The target is a DUF6881 domain-containing protein from Moraxella, possibly a single domain of it.

Target sequence: MRYIKTEWLHDDDDEFPSLYYSSFDDKGDEVQRIEVFTSGKILYADHTNQEGIDETWLYNTTIDDVLGCDDDNDEFINTEISQSEFDKLWQNPNNPKFKP

Starting minibinder sequence: GIAYVVKADKGIKDYGIRVFLDNGTVVTLTFKLDDDSITLTATVNGVTVTITAERDDDKEVLEITVTVNGEEQTFEMDEKKPTLIVRVQ

Backbone model:
Amino acid sequence: MRYIKTEWLHDDDDEFPSLYYSSFDDKGDEVQRIEVFTSGKILYADHTNQEGIDETWLYNTTIDDVLGCDDDNDEFINTEISQSEFDKLWQNPNNPKFKP
Amino acid sequence: GIAYVVKADKGIKDYGIRVFLDNGTVVTLTFKLDDDSITLTATVNGVTVTITAERDDDKEVLEITVTVNGEEQTFEMDEKKPTLIVRVQ
Repeated sequence: MRYIKTEWLHDDDDEFPSLYYSSFDDKGDEVQRIEVFTSGKILYADHTNQEGIDETWLYNTTIDDVLGCDDDNDEFINTEISQSEFDKLWQNPNNPKFKP
Repeated sequence: GIAYVVKADKGIKDYGIRVFLDNGTVVTLTFKLDDDSITLTATVNGVTVTITAERDDDKEVLEITVTVNGEEQTFEMDEKKPTLIVRVQ
């Protein structure tokens, strides 16, 4: 399991996330996703997706796709993070996907 | 009514489209666009949804056509930025 934080450097309103956090399995496939907006809105996804208009979903994006993305404008910044750092964000009482 | 949500993943040519059908059925399709175009078809609860995504190199956009029960809608989105599109009929 590997975890990637992606920062999107844009000046837009709340149409687009400013931060992505993703977990990837040993095959490099996305398993969990967190999208954070400037307003503080946070969207979550995993394989148990509930398909609402204000929900996100898992993409076909692999960890190699993320790390190999060529961004000449320095618009996207990828940082590998720890499981502990990811879990602090995922294990949030307001996360509908995390129901202890 | 029919509503659409179309998104691109964080500067990557990996896309998702979510279609909300009149009967309450939701269809979500994800795809990579390695070629210039792709066509996807799904049938859920007797409703057939066809999606065609075509890359327009001159504009650097995707032209997306969604067909539900013979009704066709076309829209454009930036190849690298997520786009939320909602259409109600």

All structures and binding outcomes here are computational predictions, and none has been measured.

What happens when the starting binder takes G11R + I85T, in a loop and strand 8 respectively?

Prediction: The variant is predicted to bind better and becomes the working design. G11 only grazes the target, whereas R11 hydrogen bonds to target T6 and S22, forms a salt bridge with E30 and lies against Y20, V66 and F76, despite the like charge of nearby R33. Binder K10 shifts from target T6 and Y20 toward W8, and binder T85 gains contact with target I53. The arginine's long stem and charged tip seem well suited to this mixed site, though neither mutation is tested alone.

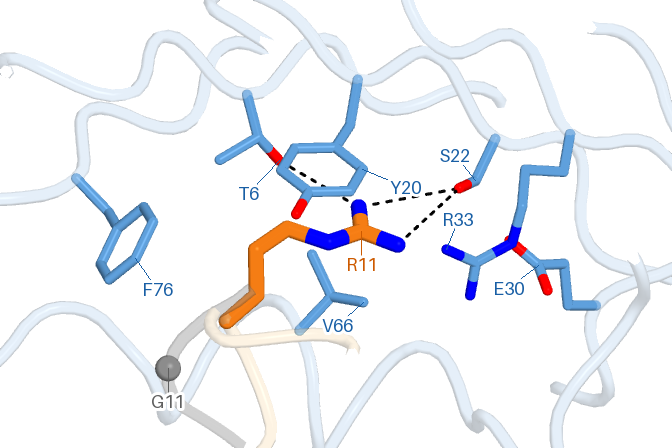
G11R beside target T6, S22, E30 and F76, with the old side chain gray, the new one orange and target residues blue. Throughout, dashed lines are the polar contacts of just the one model drawn; the description keeps to bonds found in a majority of the models.

How does the binder loop mutation P82S compare with the working design?

Prediction: Binding is expected to stay about the same, so the mutation is not kept. P82 rests against target E15 and F16. Serine keeps the F16 contact and hydrogen bonds to the E15 backbone, apparently an even trade.

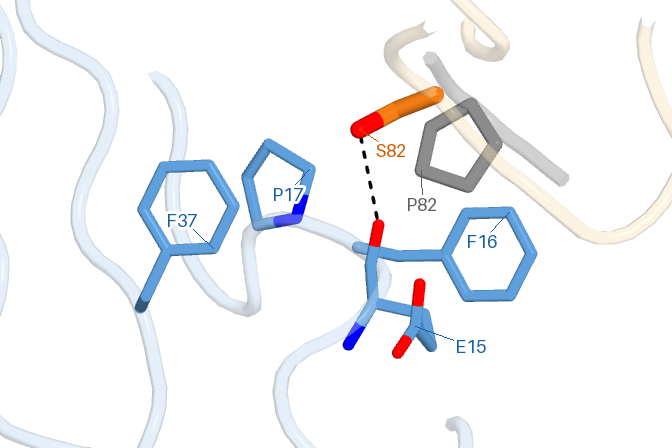
P82S with target E15, F16 and P17.

What follows from R18W + K80Y, in the binder's strand 2 and a loop?

Prediction: This pair is predicted to bind worse and is dropped. Tryptophan preserves R18's contact with target W57 but loses its hydrogen bond to the Q50 backbone. Binder position 80 only brushes target F16 either way. The larger contact change is at 18, but the effects cannot be separated.

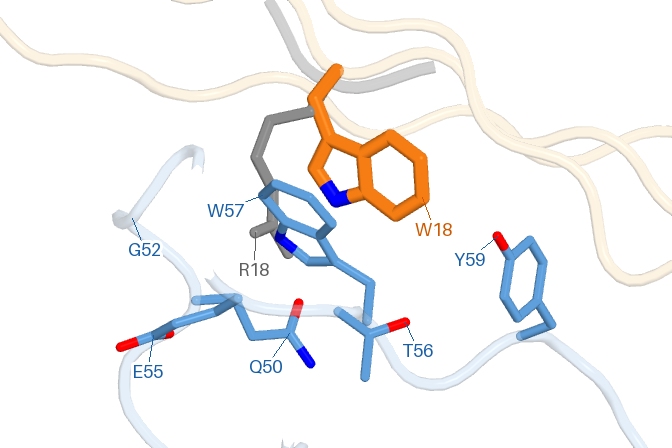
R18W with target Q50, G52 and W57.

Would isoleucine suit that strand position, as R18I?

Prediction: The variant is predicted to bind far worse and is discarded. Isoleucine cannot make arginine's hydrogen bond to target Q50, but the modelled complex is too uncertain to show whether that is the cause.

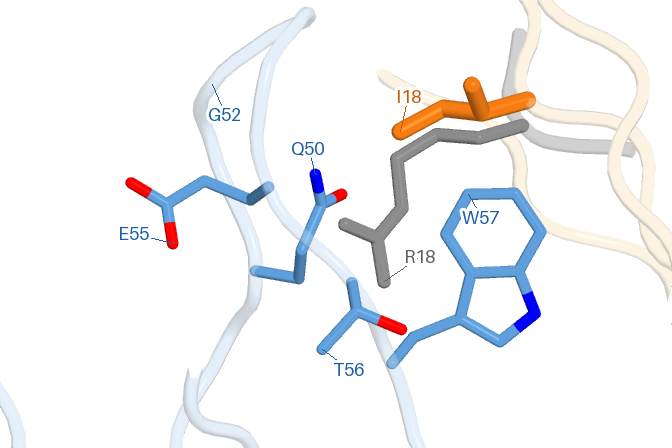
R18I with target Q50, E55 and W57.

How does the binder fare with the adjacent loop mutations R11A + I12Q?

Prediction: It is predicted to bind worse, with no reliable placement, and both are rejected. Alanine is too short for R11's bonds to target T6, S22 and E30. Glutamine puts a polar group where I12 meets target T61, D65 and V66. Either change could contribute.

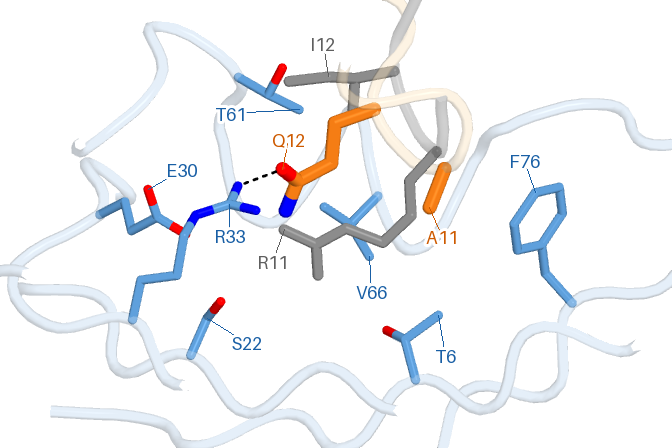
R11A + I12Q with target T6, S22, E30, T61 and V66.

What does I17Q do in the binder's strand 2?

Prediction: Worse binding is predicted, so I17 stays. It has only marginal contact with target W57, and the variant's position is uncertain, leaving the loss unexplained. Isoleucine may help support the binder's own fold.

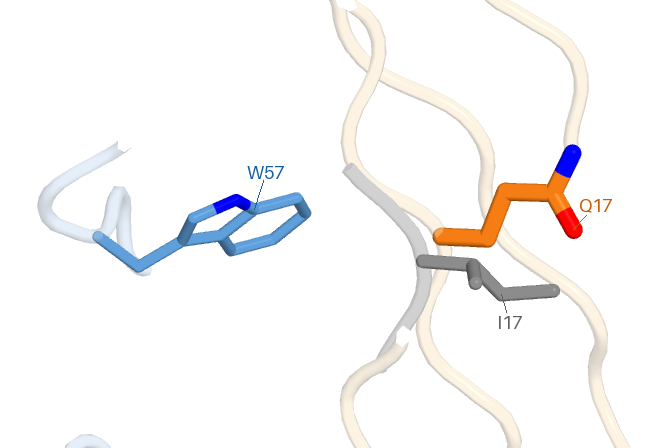
I17Q with target W57.

What about R11Y + G16Y + T28E + P82Q, spanning two binder loops and strands 2 and 3?

Prediction: Together they are predicted to bind far worse, and none is kept. No dependable complex emerges. Tyrosine cannot reproduce R11's salt bridge to target E30. The variant also adds bulk where G16 skims target W57 and Y59, adds charge where T28 meets W57, and replaces the proline beside target E15 and F16. No single cause can be assigned.

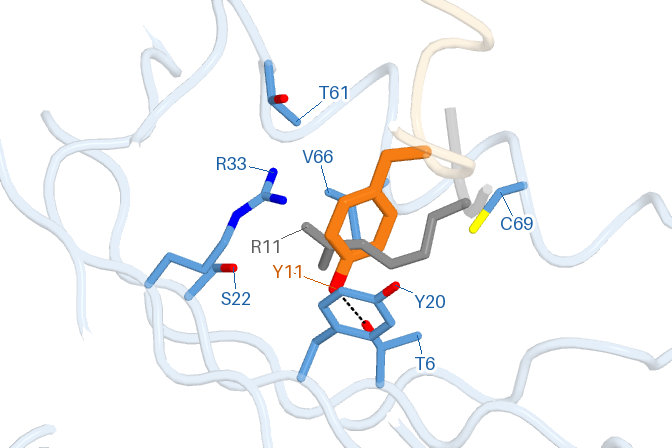
R11Y with target T6, Y20, S22 and V66.

Does A8L, in the binder's strand 1, make a difference?

Prediction: The variant is expected to bind about as well and is not adopted. Leucine, like alanine, only grazes target Y59, so its extra bulk finds little use. Elsewhere, binder K10 gains contact with target F16, while binder R11 loses its hydrogen bond to target T6.

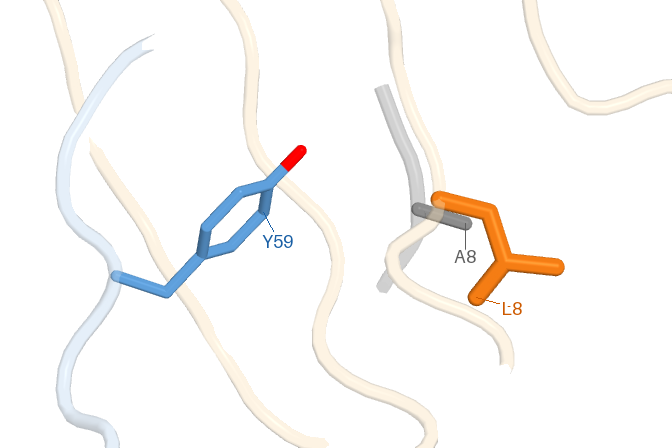
A8L with target Y59.

How does tyrosine do in the binder's strand 2, as R18Y?

Prediction: Far worse binding is predicted, and R18 is retained. A rigid ring may fit poorly where flexible arginine reaches target Q50 and W57. That would agree with the tryptophan variant, but there is no trustworthy structure to confirm it.

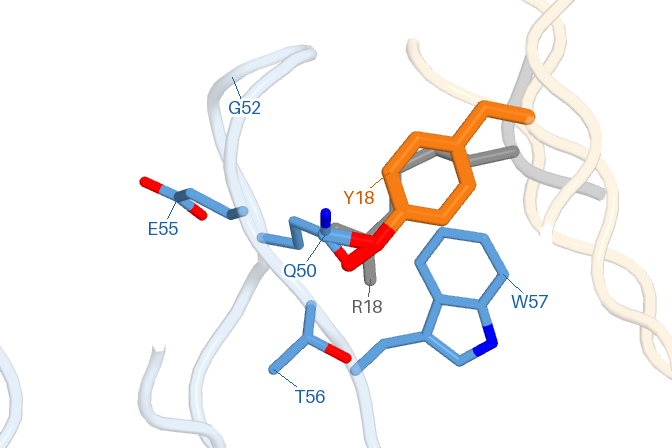
R18Y with target Q50, G52 and W57.

What is the effect of I12T + R18V + T28S + P82S, in two binder loops and strands 2 and 3?

Prediction: The combination is predicted to bind better and becomes the working design. V18 leaves target Q50 and W57 for E51 and G52, while S28 leaves W57 and lightly meets E51. T12 keeps target D65 and V66 but loses T61. S82 hydrogen bonds to both the backbone and side chain of target E15 and still touches F16. Binder K7 also gains target Y59, and binder K10 gains F16.

The smaller side chains may let the binder settle differently, but no mutation can take sole credit, and P82S alone is neutral. The Q50 bond is evidently dispensable in this setting. The contacts do not explain why valine is accepted here when the similar isoleucine, alone, fares so poorly.

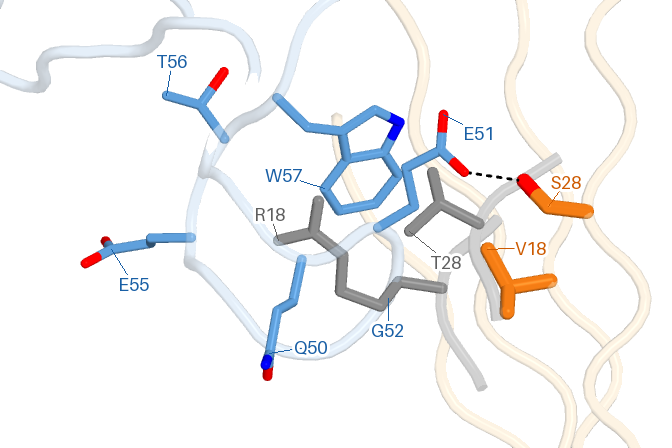
R18V + T28S with target Q50, E51, G52 and W57.

What comes of the binder loop mutations R11K + K81P?

Prediction: This variant is predicted to bind far worse, has no reliable placement and is set aside. Lysine keeps the charge but lacks arginine's broad, flat tip, which bonds with target T6, S22 and E30. Proline removes the lysine that contacts target E15 and constrains the loop next to binder S82. Either could be responsible.

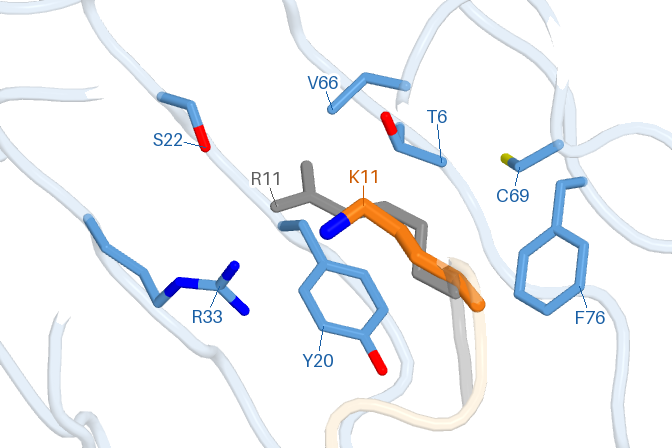
R11K with target T6, Y20, S22 and F76.

How does F20V, in the binder's strand 2, affect binding?

Prediction: It is predicted to bind worse, so F20 remains. The phenylalanine ring covers target G52 and I53, while valine makes no lasting contact, suggesting that it is too short for this patch. Binder S82 also loses its packing against target E15.

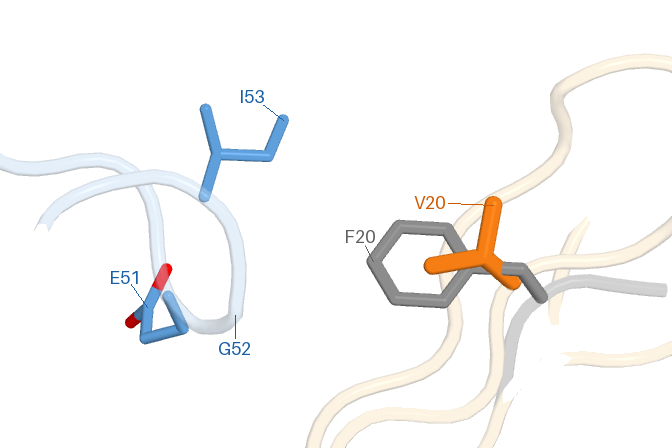
F20V with target E51, G52 and I53.

What happens with D14I, on the same binder strand?

Prediction: Better binding is predicted, and I14 joins the working design. D14 touches target Y59 and hydrogen bonds to T61, but sits near the negatively charged D65. Isoleucine instead nestles against T61 and D65. Removing the repulsion and adding nonpolar contact probably outweigh the lost hydrogen bond.

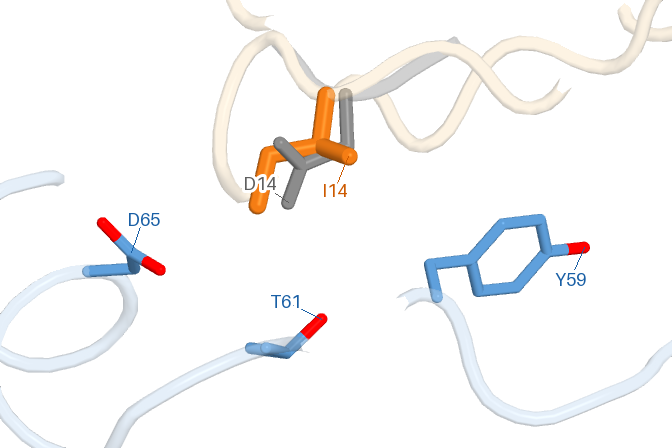
D14I with target Y59, T61 and D65.

How does the binder respond to D9M + E79D, in strand 1 and a loop?

Prediction: The pair is predicted to bind far worse and is not kept. Uncharged methionine cannot maintain D9's salt bridge with target R33, whereas E79 only brushes target F16 and its replacement keeps the charge. D9M is the likelier cause, though it is not isolated and the complex is uncertain.

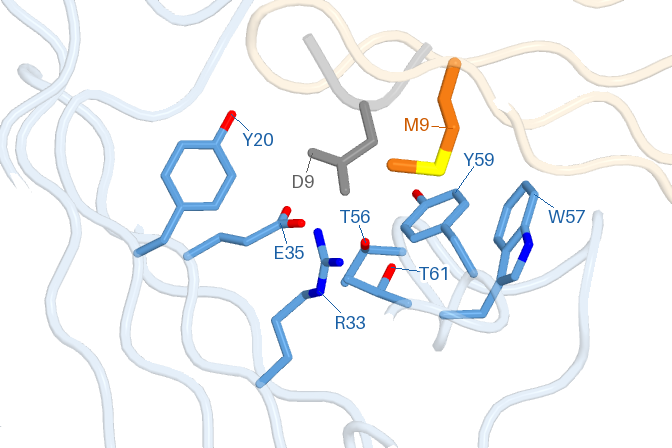
D9M, with the variant laid onto the earlier design's pose, near target Y20, R33 and Y59.

Does L29E, in the binder's strand 3, change the picture?

Prediction: Binding is expected to be essentially unchanged, and L29 stays. Neither side chain makes steady contact with the target. Binder D9 comes near the like-charged target E35, without evident cost.

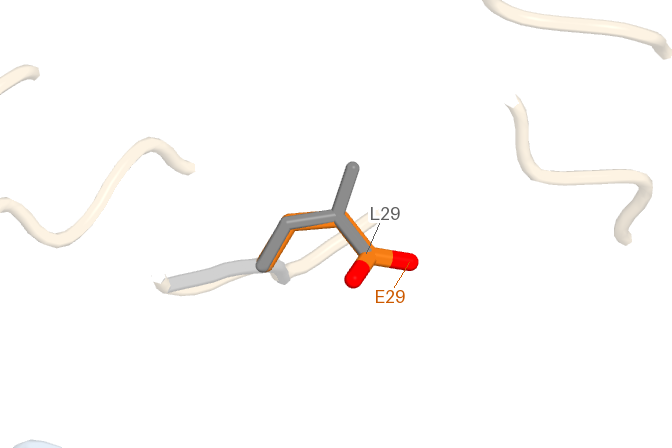
L29E, with no target residue close enough to draw.

What results from D9M + V18K + K80H + K81Y, in binder strands 1 and 2 and a loop?

Prediction: The variant is predicted to bind far worse and is rejected, with its placement unresolved. The salt bridge to target R33 is again removed. A long, charged lysine replaces V18 beside target E51 and G52, and rings replace the lysines near target E15. Both D9M variants fare badly, which suggests a role for D9 without proving it.

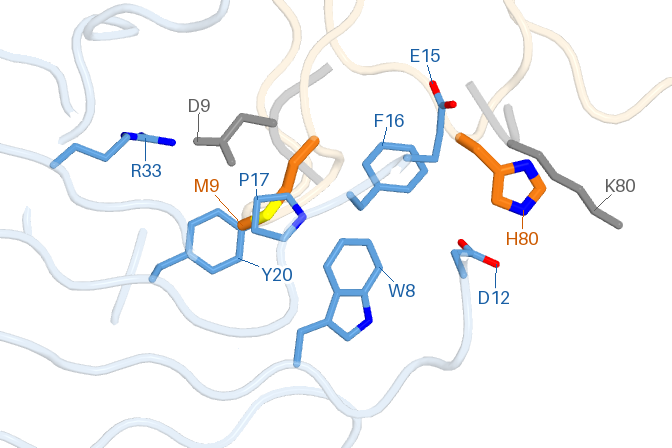
D9M + K80H, with the variant laid onto the earlier design's pose, near target E15, F16 and R33.

What do the binder loop mutations L33M + Q89N do?

Prediction: The variant is predicted to bind about the same, and neither mutation is kept. Both are conservative changes at positions with no sustained target contact before or after.

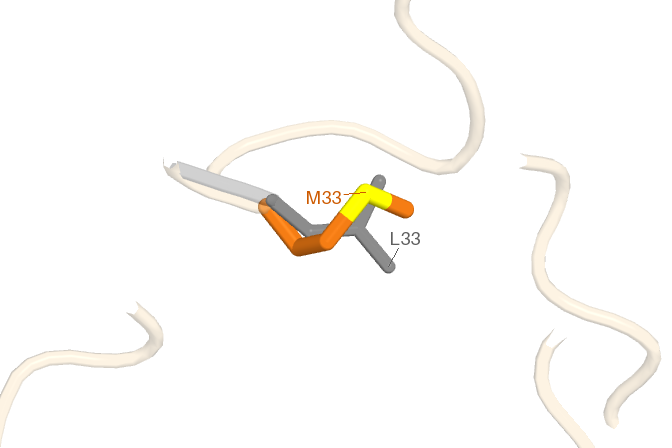
L33M, with no target residue near enough to show.

The best design overall carries G11R + I12T + D14I + R18V + T28S + P82S + I85T. It is predicted to bind far better than the starting binder, with a confidently modelled interface.

Final sequence: GIAYVVKADKRTKIYGIVVFLDNGTVVSLTFKLDDDSITLTATVNGVTVTITAERDDDKEVLEITVTVNGEEQTFEMDEKKSTLTVRVQ

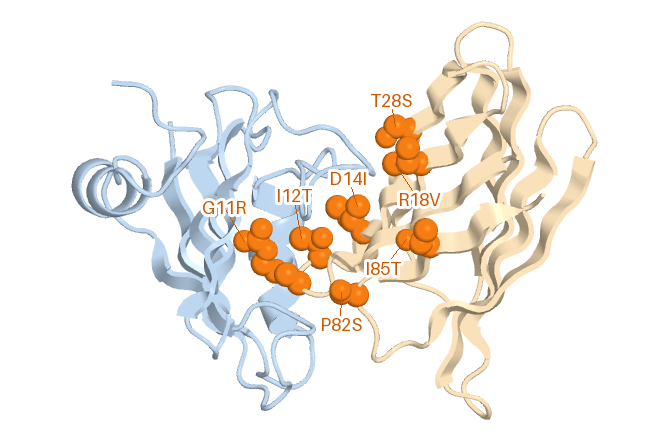
The whole final complex, with the target pale blue, the binder pale orange and side chains that differ from the start as orange spheres.

Against this target, the predictions favor arginine at binder position 11, bonding with target T6, S22 and E30 while lying along Y20, V66, C69 and F76. They also favor an acid at 9 opposite target R33, a nonpolar side chain at 14 beside T61 and D65, and a large ring at 20 over G52 and I53.

Compact residues are favored as a group: binder T12 against target D65 and V66, V18 against E51 and G52, S28 hydrogen bonding to E51, and S82 to E15. Binder K7 along target E55, T56, W57 and Y59, K10 against W8 and F16, and K32 paired with D65 also carry the modelled interface, though none is varied.

The predictions argue against an acid at binder position 14, shrinking F20, glutamine at 17, and aromatic residues or a lone isoleucine mutation at 18. Replacing R11 or D9 also looks risky, although that evidence comes only from combined mutations.